The surface that the binder covers on its target, a halobacterial protein of the polyketide cyclase/dehydrase and lipid transport family, consists of a helix, neighbouring loops and short stretches of strand, where aromatic and aliphatic side chains lie among charged ones. The binder is a 70-residue minibinder that meets it with two helices. All structures and outcomes described here are computed, so each comparison rests on a prediction and none on a measurement.

Target sequence: MREASATRFVRATTRGVDRVLSPAALVEYEGSFEPRETVELEDGTRVIAGASGLEMGLLFEELENGYRYEQEGEAGPFERMETTITYEPENEGTRVRMVSSVTLGLFPRRLTDRIAAWKREAELERTLDAIEDTLA

Starting binder sequence: SPLDELEEALIRGAEVLLIFMAFVKQDMEGPGIKDKKDYEKLMRILKAVYRLYLRMIREVRRAKRRKGEN

The two are predicted to dock like this:
């Protein structure tokens, strides 16, 4: 497993940030897949996400100020992926933090997991860009 | 057999690498792409790893022929 992270200060309240976050919106903001279906579960939300004939499930759990989510099974681009997005007040705006742990599960692991983390970091930055743009 | 299992694992790994390369390519061709040169470097590295997997598959198949396994 290799970690990727990104952070962004946005000129909006935490309530404003909360309003633009949802499981489906997060999939859309990341930009790699399109949200196809949202299924409410007893302990969270499953989003069925698709791109170019591939489908994967993402399992979302709501946190006090954010979400935790993970790739369901091995159908996605990673062998394993888990992400946390959180936000908290900072000065006259909000600090949004994203941390993700990923692996491709492939030899040589130091190289392939580093590559996976590079790709994931780009997705996190796109997510933060999209949140910032939506609130602008 | 151990060689059969290794070959199967390498083939699955090569397939995962192809899928991951397709997603990296999707990013490179998407609108609003930033740092395109970083993605090009990533794609070159991924292609090199993929070629390594193909070489390893060939080596396993060669070893199977030497031991009479197919």
């Amino acid at each position: 497993m290799r970690e990727a992270s990104a952070t962004r200060f946005v000129r909006a309240t935490t309530r404003g940030v909360d309003r633009v976050l949802s499981p489906a919106a997060l999939v859309e903001y990341e930009g790699s897949f399109e949200p196809r279906e949202t299924v409410e579960l007893e302990d969270g939300t499953r989003v069925i996400a698709g791109a170019s004939g591939l489908e994967m499930g993402l399992l979302f759990e709501e946190l006090e100020n954010g979400y935790r989510y993970e790739q369901e099974g091995e159908a996605g681009p990673f062998e394993r992926m888990e992400t946390t997005i959180t936000y908290e007040p900072e000065n006259e705006g909000t600090r949004v933090r994203m941390v993700s742990s990923v692996t491709l599960g492939l030899f040589p692991r130091r190289l392939t997991d580093r590559i996976a983390a590079w790709k994931r970091e780009a997705e996190l930055e796109r997510t933060l860009d999209a949140i910032e743009d939506t609130l602008a | 057999s151990p060689l059969d299992e290794l070959e199967e694992a390498l083939i699955r790994g090569a397939e995962v690498l192809l899928i991951f390369m397709a997603f990296v390519k999707q990013d490179m061709e998407g609108p609003g792409i930033k740092d395109k040169k970083d993605y090009e470097k990533l794609m070159r590295i991924l292609k090199a790893v993929y070629r390594l997997y193909l070489r390893m598959i060939r080596e396993v198949r060669r070893a199977k022929r030497r031991k009479g396994e197919n």

In the starting design, binder helix 1 places Val16, Leu17, Phe20 and Phe23 against largely nonpolar target residues, while its Asp27 pairs with target Lys119 and Arg126. Helix 2 covers target Phe107, Leu111, Ile115 and Trp118. All mutations are in the binder, and each variant is made from and compared with the reference, the best design so far.

If the binder is given Phe23Ile, it will likely bind the target worse. Phe23, in helix 1, rests against target Phe33, Leu54 and Pro77, a patch that the shorter, branched isoleucine may be unable to span. The variant cannot be placed reliably on the target, so this explanation is tentative.

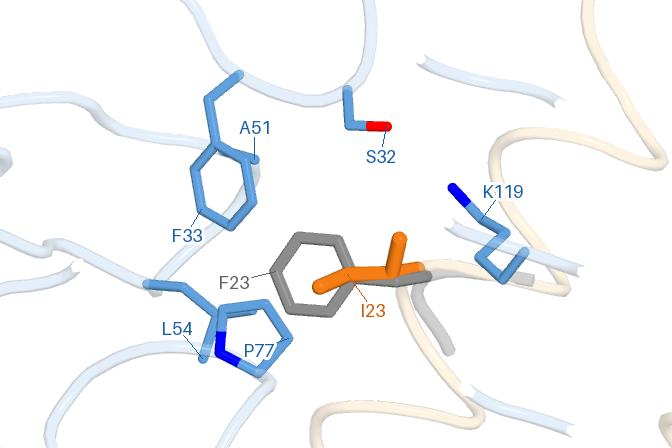
Phe23Ile is shown near target Phe33, Leu54 and Pro77, with the old side chain gray, the new one orange and target residues blue. Throughout, dashed lines are the polar contacts of just the one model drawn; the discussion ignores those that don't recur across predictions.

If Phe23Asn goes ahead, the reference is predicted to remain the better binder. Again no dependable complex emerges. A small polar amide is presumably a poor substitute for a ring beside target Phe33 and Leu54, and Phe23 stays.

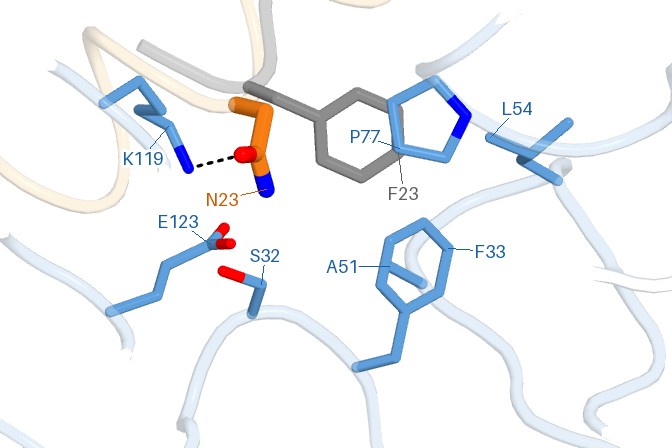
Phe23Asn is shown with target Ser32, Phe33, Leu54 and Pro77.

Here Val16Arg is examined. Predicted binding is enhanced by it. Valine at this helix 1 position touches target Leu106, whereas arginine forms a salt bridge with target Glu74, lies along Phe78, Glu79 and Leu104, and hydrogen-bonds to the Leu104 backbone. Its length and charge appear to suit this acidic edge of the site. Elsewhere, binder Leu52 meets target Phe107, and binder Lys34 loses its salt bridge to target Asp129. The variant becomes the reference.

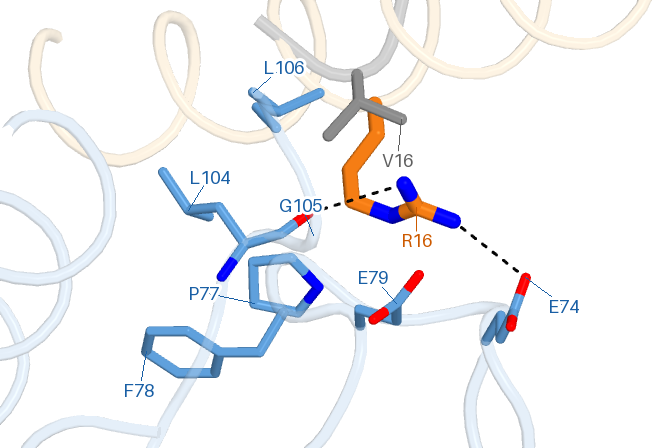
Val16Arg is shown with target Glu74, Phe78, Glu79, Leu104 and Leu106.

Phe23Trp makes the design a far worse binder in the prediction. The larger ring keeps target Ser32, Phe33 and Pro77 but leaves Ala51 and Leu54 for Phe78, Lys119 and Glu123, hydrogen-bonding to Ser32 and Glu123. Binder Asp27 also stops packing against target Lys119 and approaches the like-charged Glu123. Tryptophan seems too bulky to sit where phenylalanine does, and it is not kept.

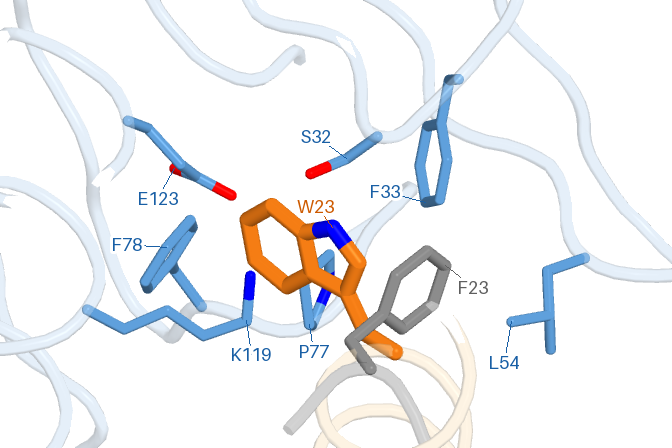
Phe23Trp is shown with target Ser32, Phe33, Lys119 and Glu123.

Given Phe20Met, the binder is expected to bind less well. Phe20, in helix 1, contacts target Leu104, Ile115, Ala116 and Lys119; methionine keeps only Lys119 of these and turns toward Pro77 and Phe78. Its flexibility may carry a cost, though the shifted contacts alone do not establish the cause. The reference stands.

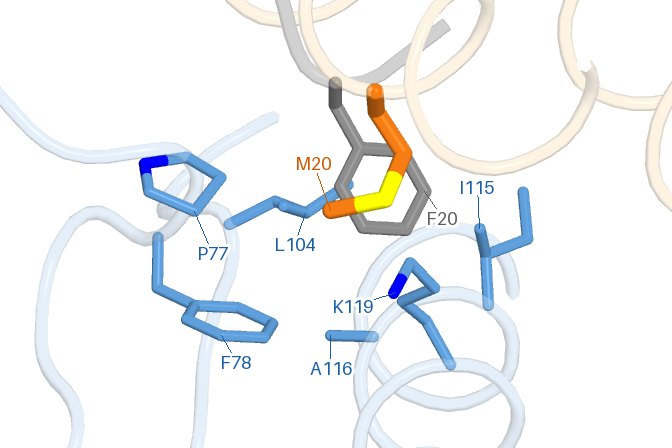
Phe20Met is shown with target Pro77, Phe78, Leu104, Ile115 and Lys119.

If Arg16Leu/Asp38Ala is introduced, the reference is predicted to be the better binder by far. Leucine cannot reproduce the salt bridge from binder Arg16 to target Glu74, and alanine shortens a helix 2 side chain that leans on target Trp118. The variant's position on the target is uncertain, and the loss cannot be assigned to either mutation. Neither is retained.

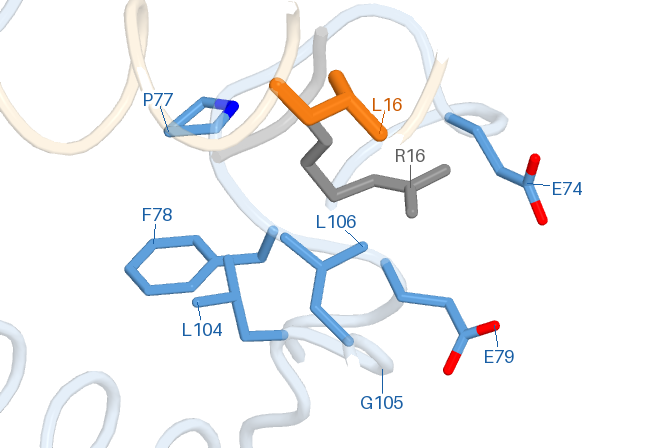
Arg16Leu is shown with target Glu74, Phe78, Glu79 and Leu104.

Here the mutation is Gly30Lys, and computed binding improves. Glycine in the binder's loop has no persistent contact, while lysine hydrogen-bonds to the backbone of target Gly31 and lies against target Arg126. These gains apparently outweigh both the closeness of like charges and the loss of packing by binder Tyr53 and Met56 on target Phe107. Lys30 joins Arg16 in the reference.

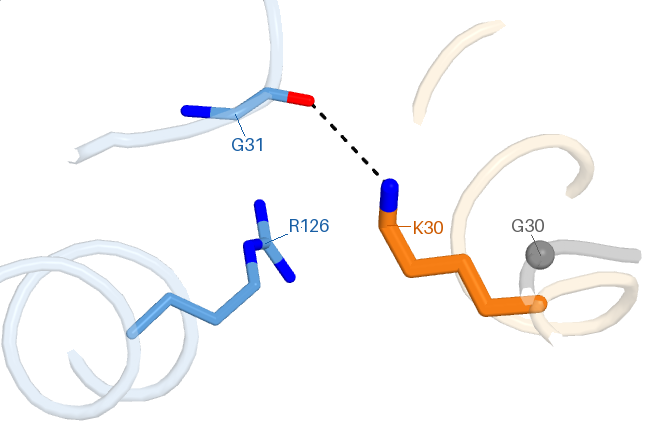
Gly30Lys is shown with target Gly31 and Arg126.

Tyr53Trp makes the design a weaker predicted binder. At this helix 2 position, either ring rests on target Leu106 and either residue hydrogen-bonds to the backbone of target Phe107. The contacts therefore do not explain the difference, and tyrosine stays.

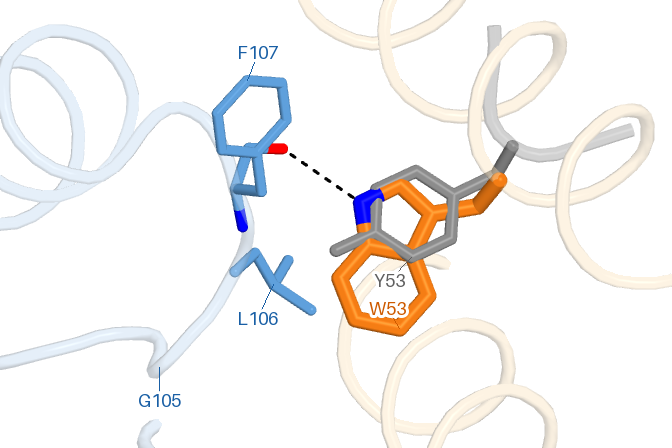
Tyr53Trp is shown with target Gly105, Leu106 and Phe107.

If the binder receives Phe20Trp/Phe23His, it is expected to bind far worse. In the reference, these neighbouring phenylalanines cover a stretch from target Phe33 and Leu54 to Ile115 and Lys119. Extra bulk at binder position 20, greater polarity at 23, or both could disrupt that fit, but no trustworthy arrangement is available to decide. The pair is dropped.

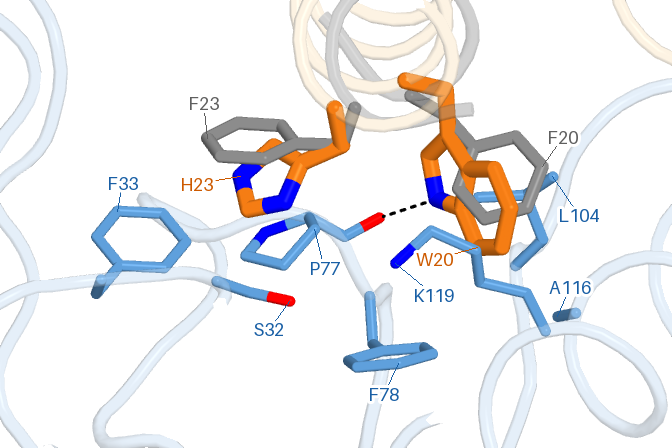
Phe20Trp/Phe23His is shown with target Phe33, Phe78, Leu104 and Lys119.

If Leu42Val/Ile45Glu goes ahead, the reference is predicted to be outperformed by a wide margin. Both positions lie in helix 2. Valine preserves leucine's contacts with target Ile115 and Trp118, while glutamate trades packing on target Leu111 and Ile115 for a salt bridge with Arg114. Binder Asp38 no longer touches target Trp118. The new charge pair is a plausible contributor, although neither mutation is tested alone. Both are carried forward.

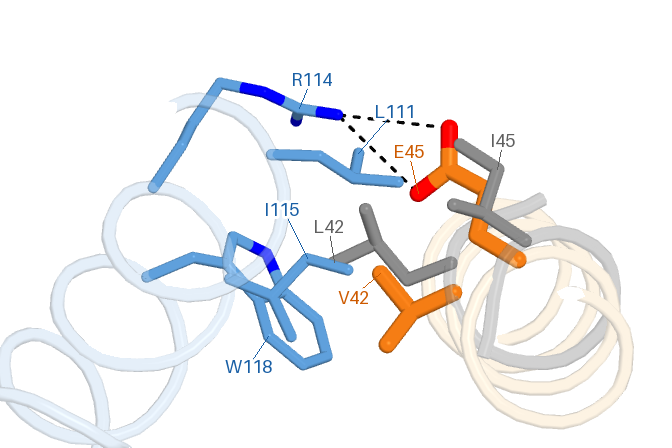
Leu42Val/Ile45Glu is shown with target Leu111, Arg114, Ile115 and Trp118.

Here Phe20Met/Lys30Leu is examined. Predicted binding is essentially unaffected. Methionine gives up target Leu104, Ile115 and Ala116. Leucine stays against target Arg126, losing the hydrogen bond to target Gly31 but also removing the like charge. That relief might offset the cost seen earlier for Phe20Met, or methionine might matter less in the present background. The reference is unchanged.

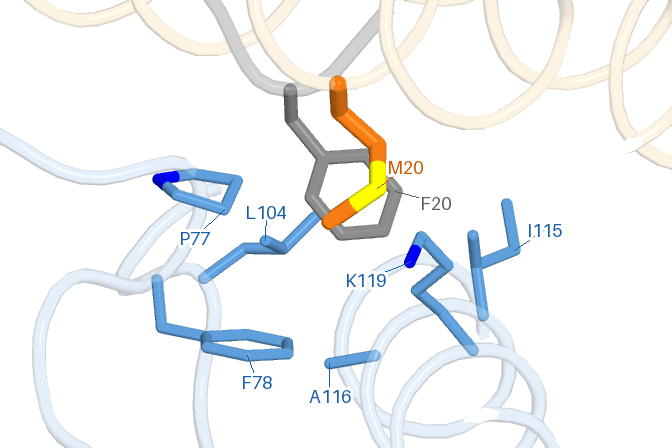
Phe20Met is shown with target Leu104, Ile115, Ala116 and Lys119.

Arg16Lys/Tyr39Arg weakens the design's modelled binding. Lysine forms salt bridges with target Glu74 and Glu79 and touches Leu106, but lacks arginine's packing along Pro77, Phe78 and Glu79. In binder helix 2, Arg39 contacts target Trp118 as tyrosine does. An added salt bridge thus does not guarantee a gain, though which mutation is responsible remains unresolved. Both are set aside.

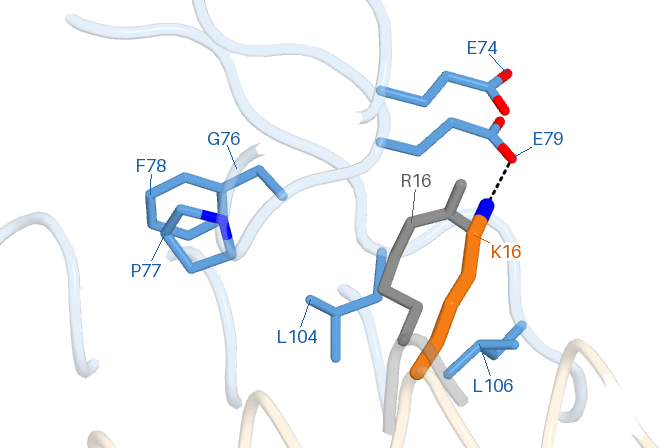
Arg16Lys is shown with target Glu74, Pro77, Glu79 and Leu106.

Given Phe20Met/Asp27Glu, the binder is predicted to bind much worse. Methionine again loses target Ile115 and Ala116. Glutamate, further along helix 1, keeps the salt bridge to target Arg126 but loses both packing and charge pairing with Lys119. Because Phe20Met is tolerated alongside Lys30Leu, the longer acid may be poorly placed, but it is not tested separately. The reference stands.

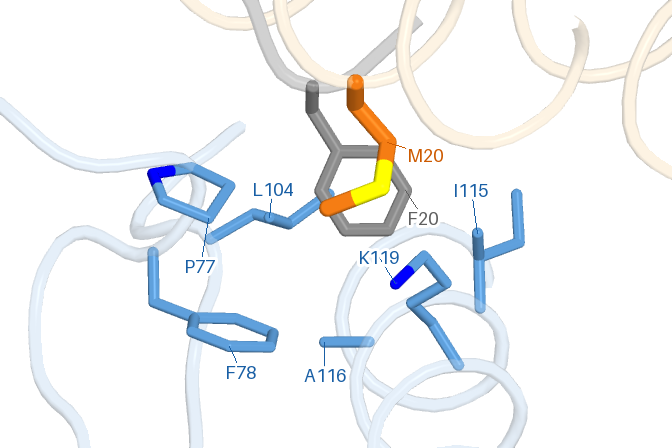
Phe20Met is shown among target Pro77, Phe78, Ile115, Ala116 and Lys119.

If Phe20Ile is introduced, the reference is expected to be roughly matched as a binder. Isoleucine retains only target Pro77 and Leu104. Binder Arg16 exchanges its salt bridge to target Glu74 for a hydrogen bond to the Pro77 backbone, while binder Phe23 and Val49 gain target Pro77 and Pro108, respectively. These adjustments may compensate for the smaller side chain. A ring appears dispensable here, although the reference keeps Phe20.

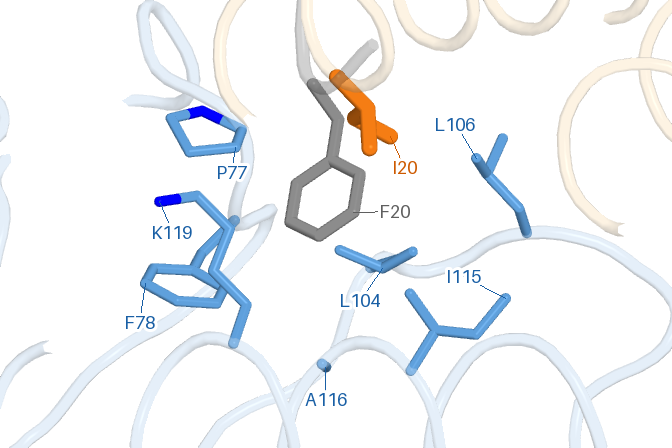
Phe20Ile is shown with target Pro77, Phe78, Leu104 and Ile115.

Here the variant is Arg16Lys/Leu52Val, and computed binding is little changed. Lysine replaces arginine's salt bridge and packing with hydrogen bonds to the backbone of target Glu74, Gly76 and Phe78. Valine, in helix 2, no longer reaches target Phe107. The target loop seems able to hold a positive side chain in more than one way. Neither mutation is adopted.

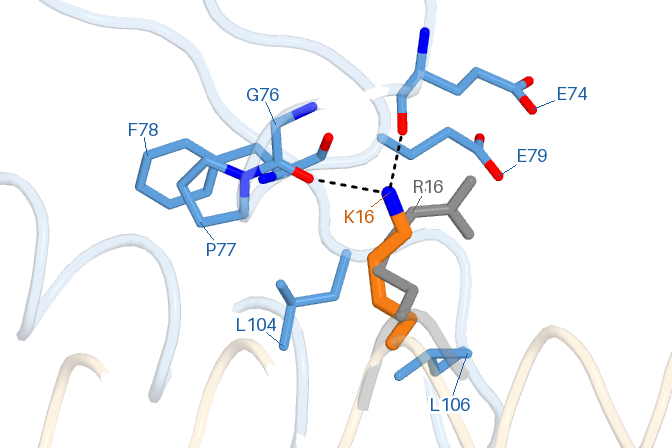
Arg16Lys is shown with target Glu74, Gly76 and Phe78.

Gly13Lys leaves the design's predicted binding about the same. Glycine in helix 1 only grazes target Leu106; lysine lies against it, pairs with target Glu79 and hydrogen-bonds to the Gly105 backbone. It also approaches target Arg109, whose like charge may cancel the benefit. The reference is retained.

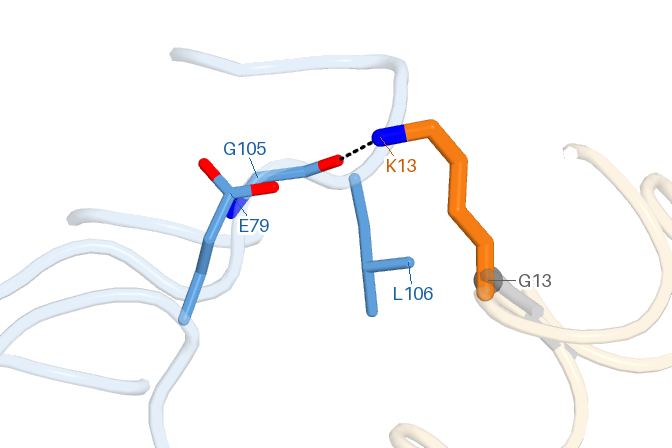
Gly13Lys is shown with target Glu79, Gly105 and Leu106.

The best design overall carries Val16Arg/Gly30Lys/Leu42Val/Ile45Glu. It is predicted to bind far better than the starting design, and its interface is modelled with confidence.

Final binder sequence: SPLDELEEALIRGAERLLIFMAFVKQDMEKPGIKDKKDYEKVMRELKAVYRLYLRMIREVRRAKRRKGEN

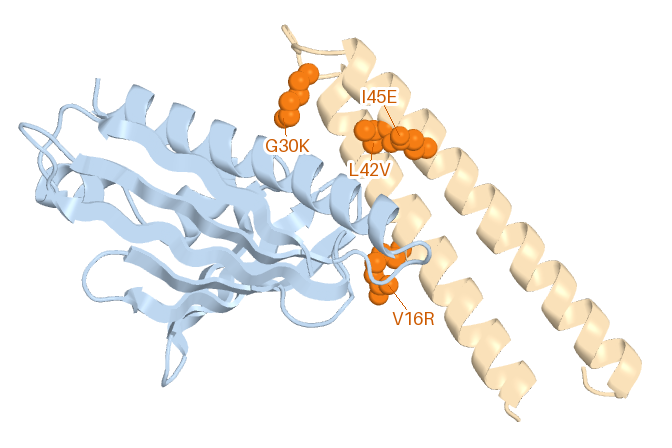
The whole final complex is shown with the target pale blue, the binder pale orange and the side chains that differ from the start as orange spheres.

The predictions favor a nonpolar centre on binder helix 1, flanked by charged side chains. Position 23 does best with phenylalanine against target Phe33, Ala51 and Leu54. Binder position 20 accepts phenylalanine or isoleucine near target Pro77 and Leu104, whereas methionine alone is unfavorable. Around this centre, the favored design sets binder Arg16 against the target's Glu74 loop, binder Asp27 between target Lys119 and Arg126, and binder Lys30 at the backbone of target Gly31. On helix 2, the predictions favor Val42 and Glu45 together, the former against target Ile115 and Trp118 and the latter facing target Arg114, and prefer tyrosine to tryptophan at binder position 53.

They argue against isoleucine, asparagine and especially tryptophan at position 23, and against the combinations Arg16Leu/Asp38Ala, Phe20Trp/Phe23His, Arg16Lys/Tyr39Arg and Phe20Met/Asp27Glu. Larger rings and extra contacts do not by themselves improve predicted binding, which benefits most when the central packing is preserved and charged side chains find suitable partners at its edge.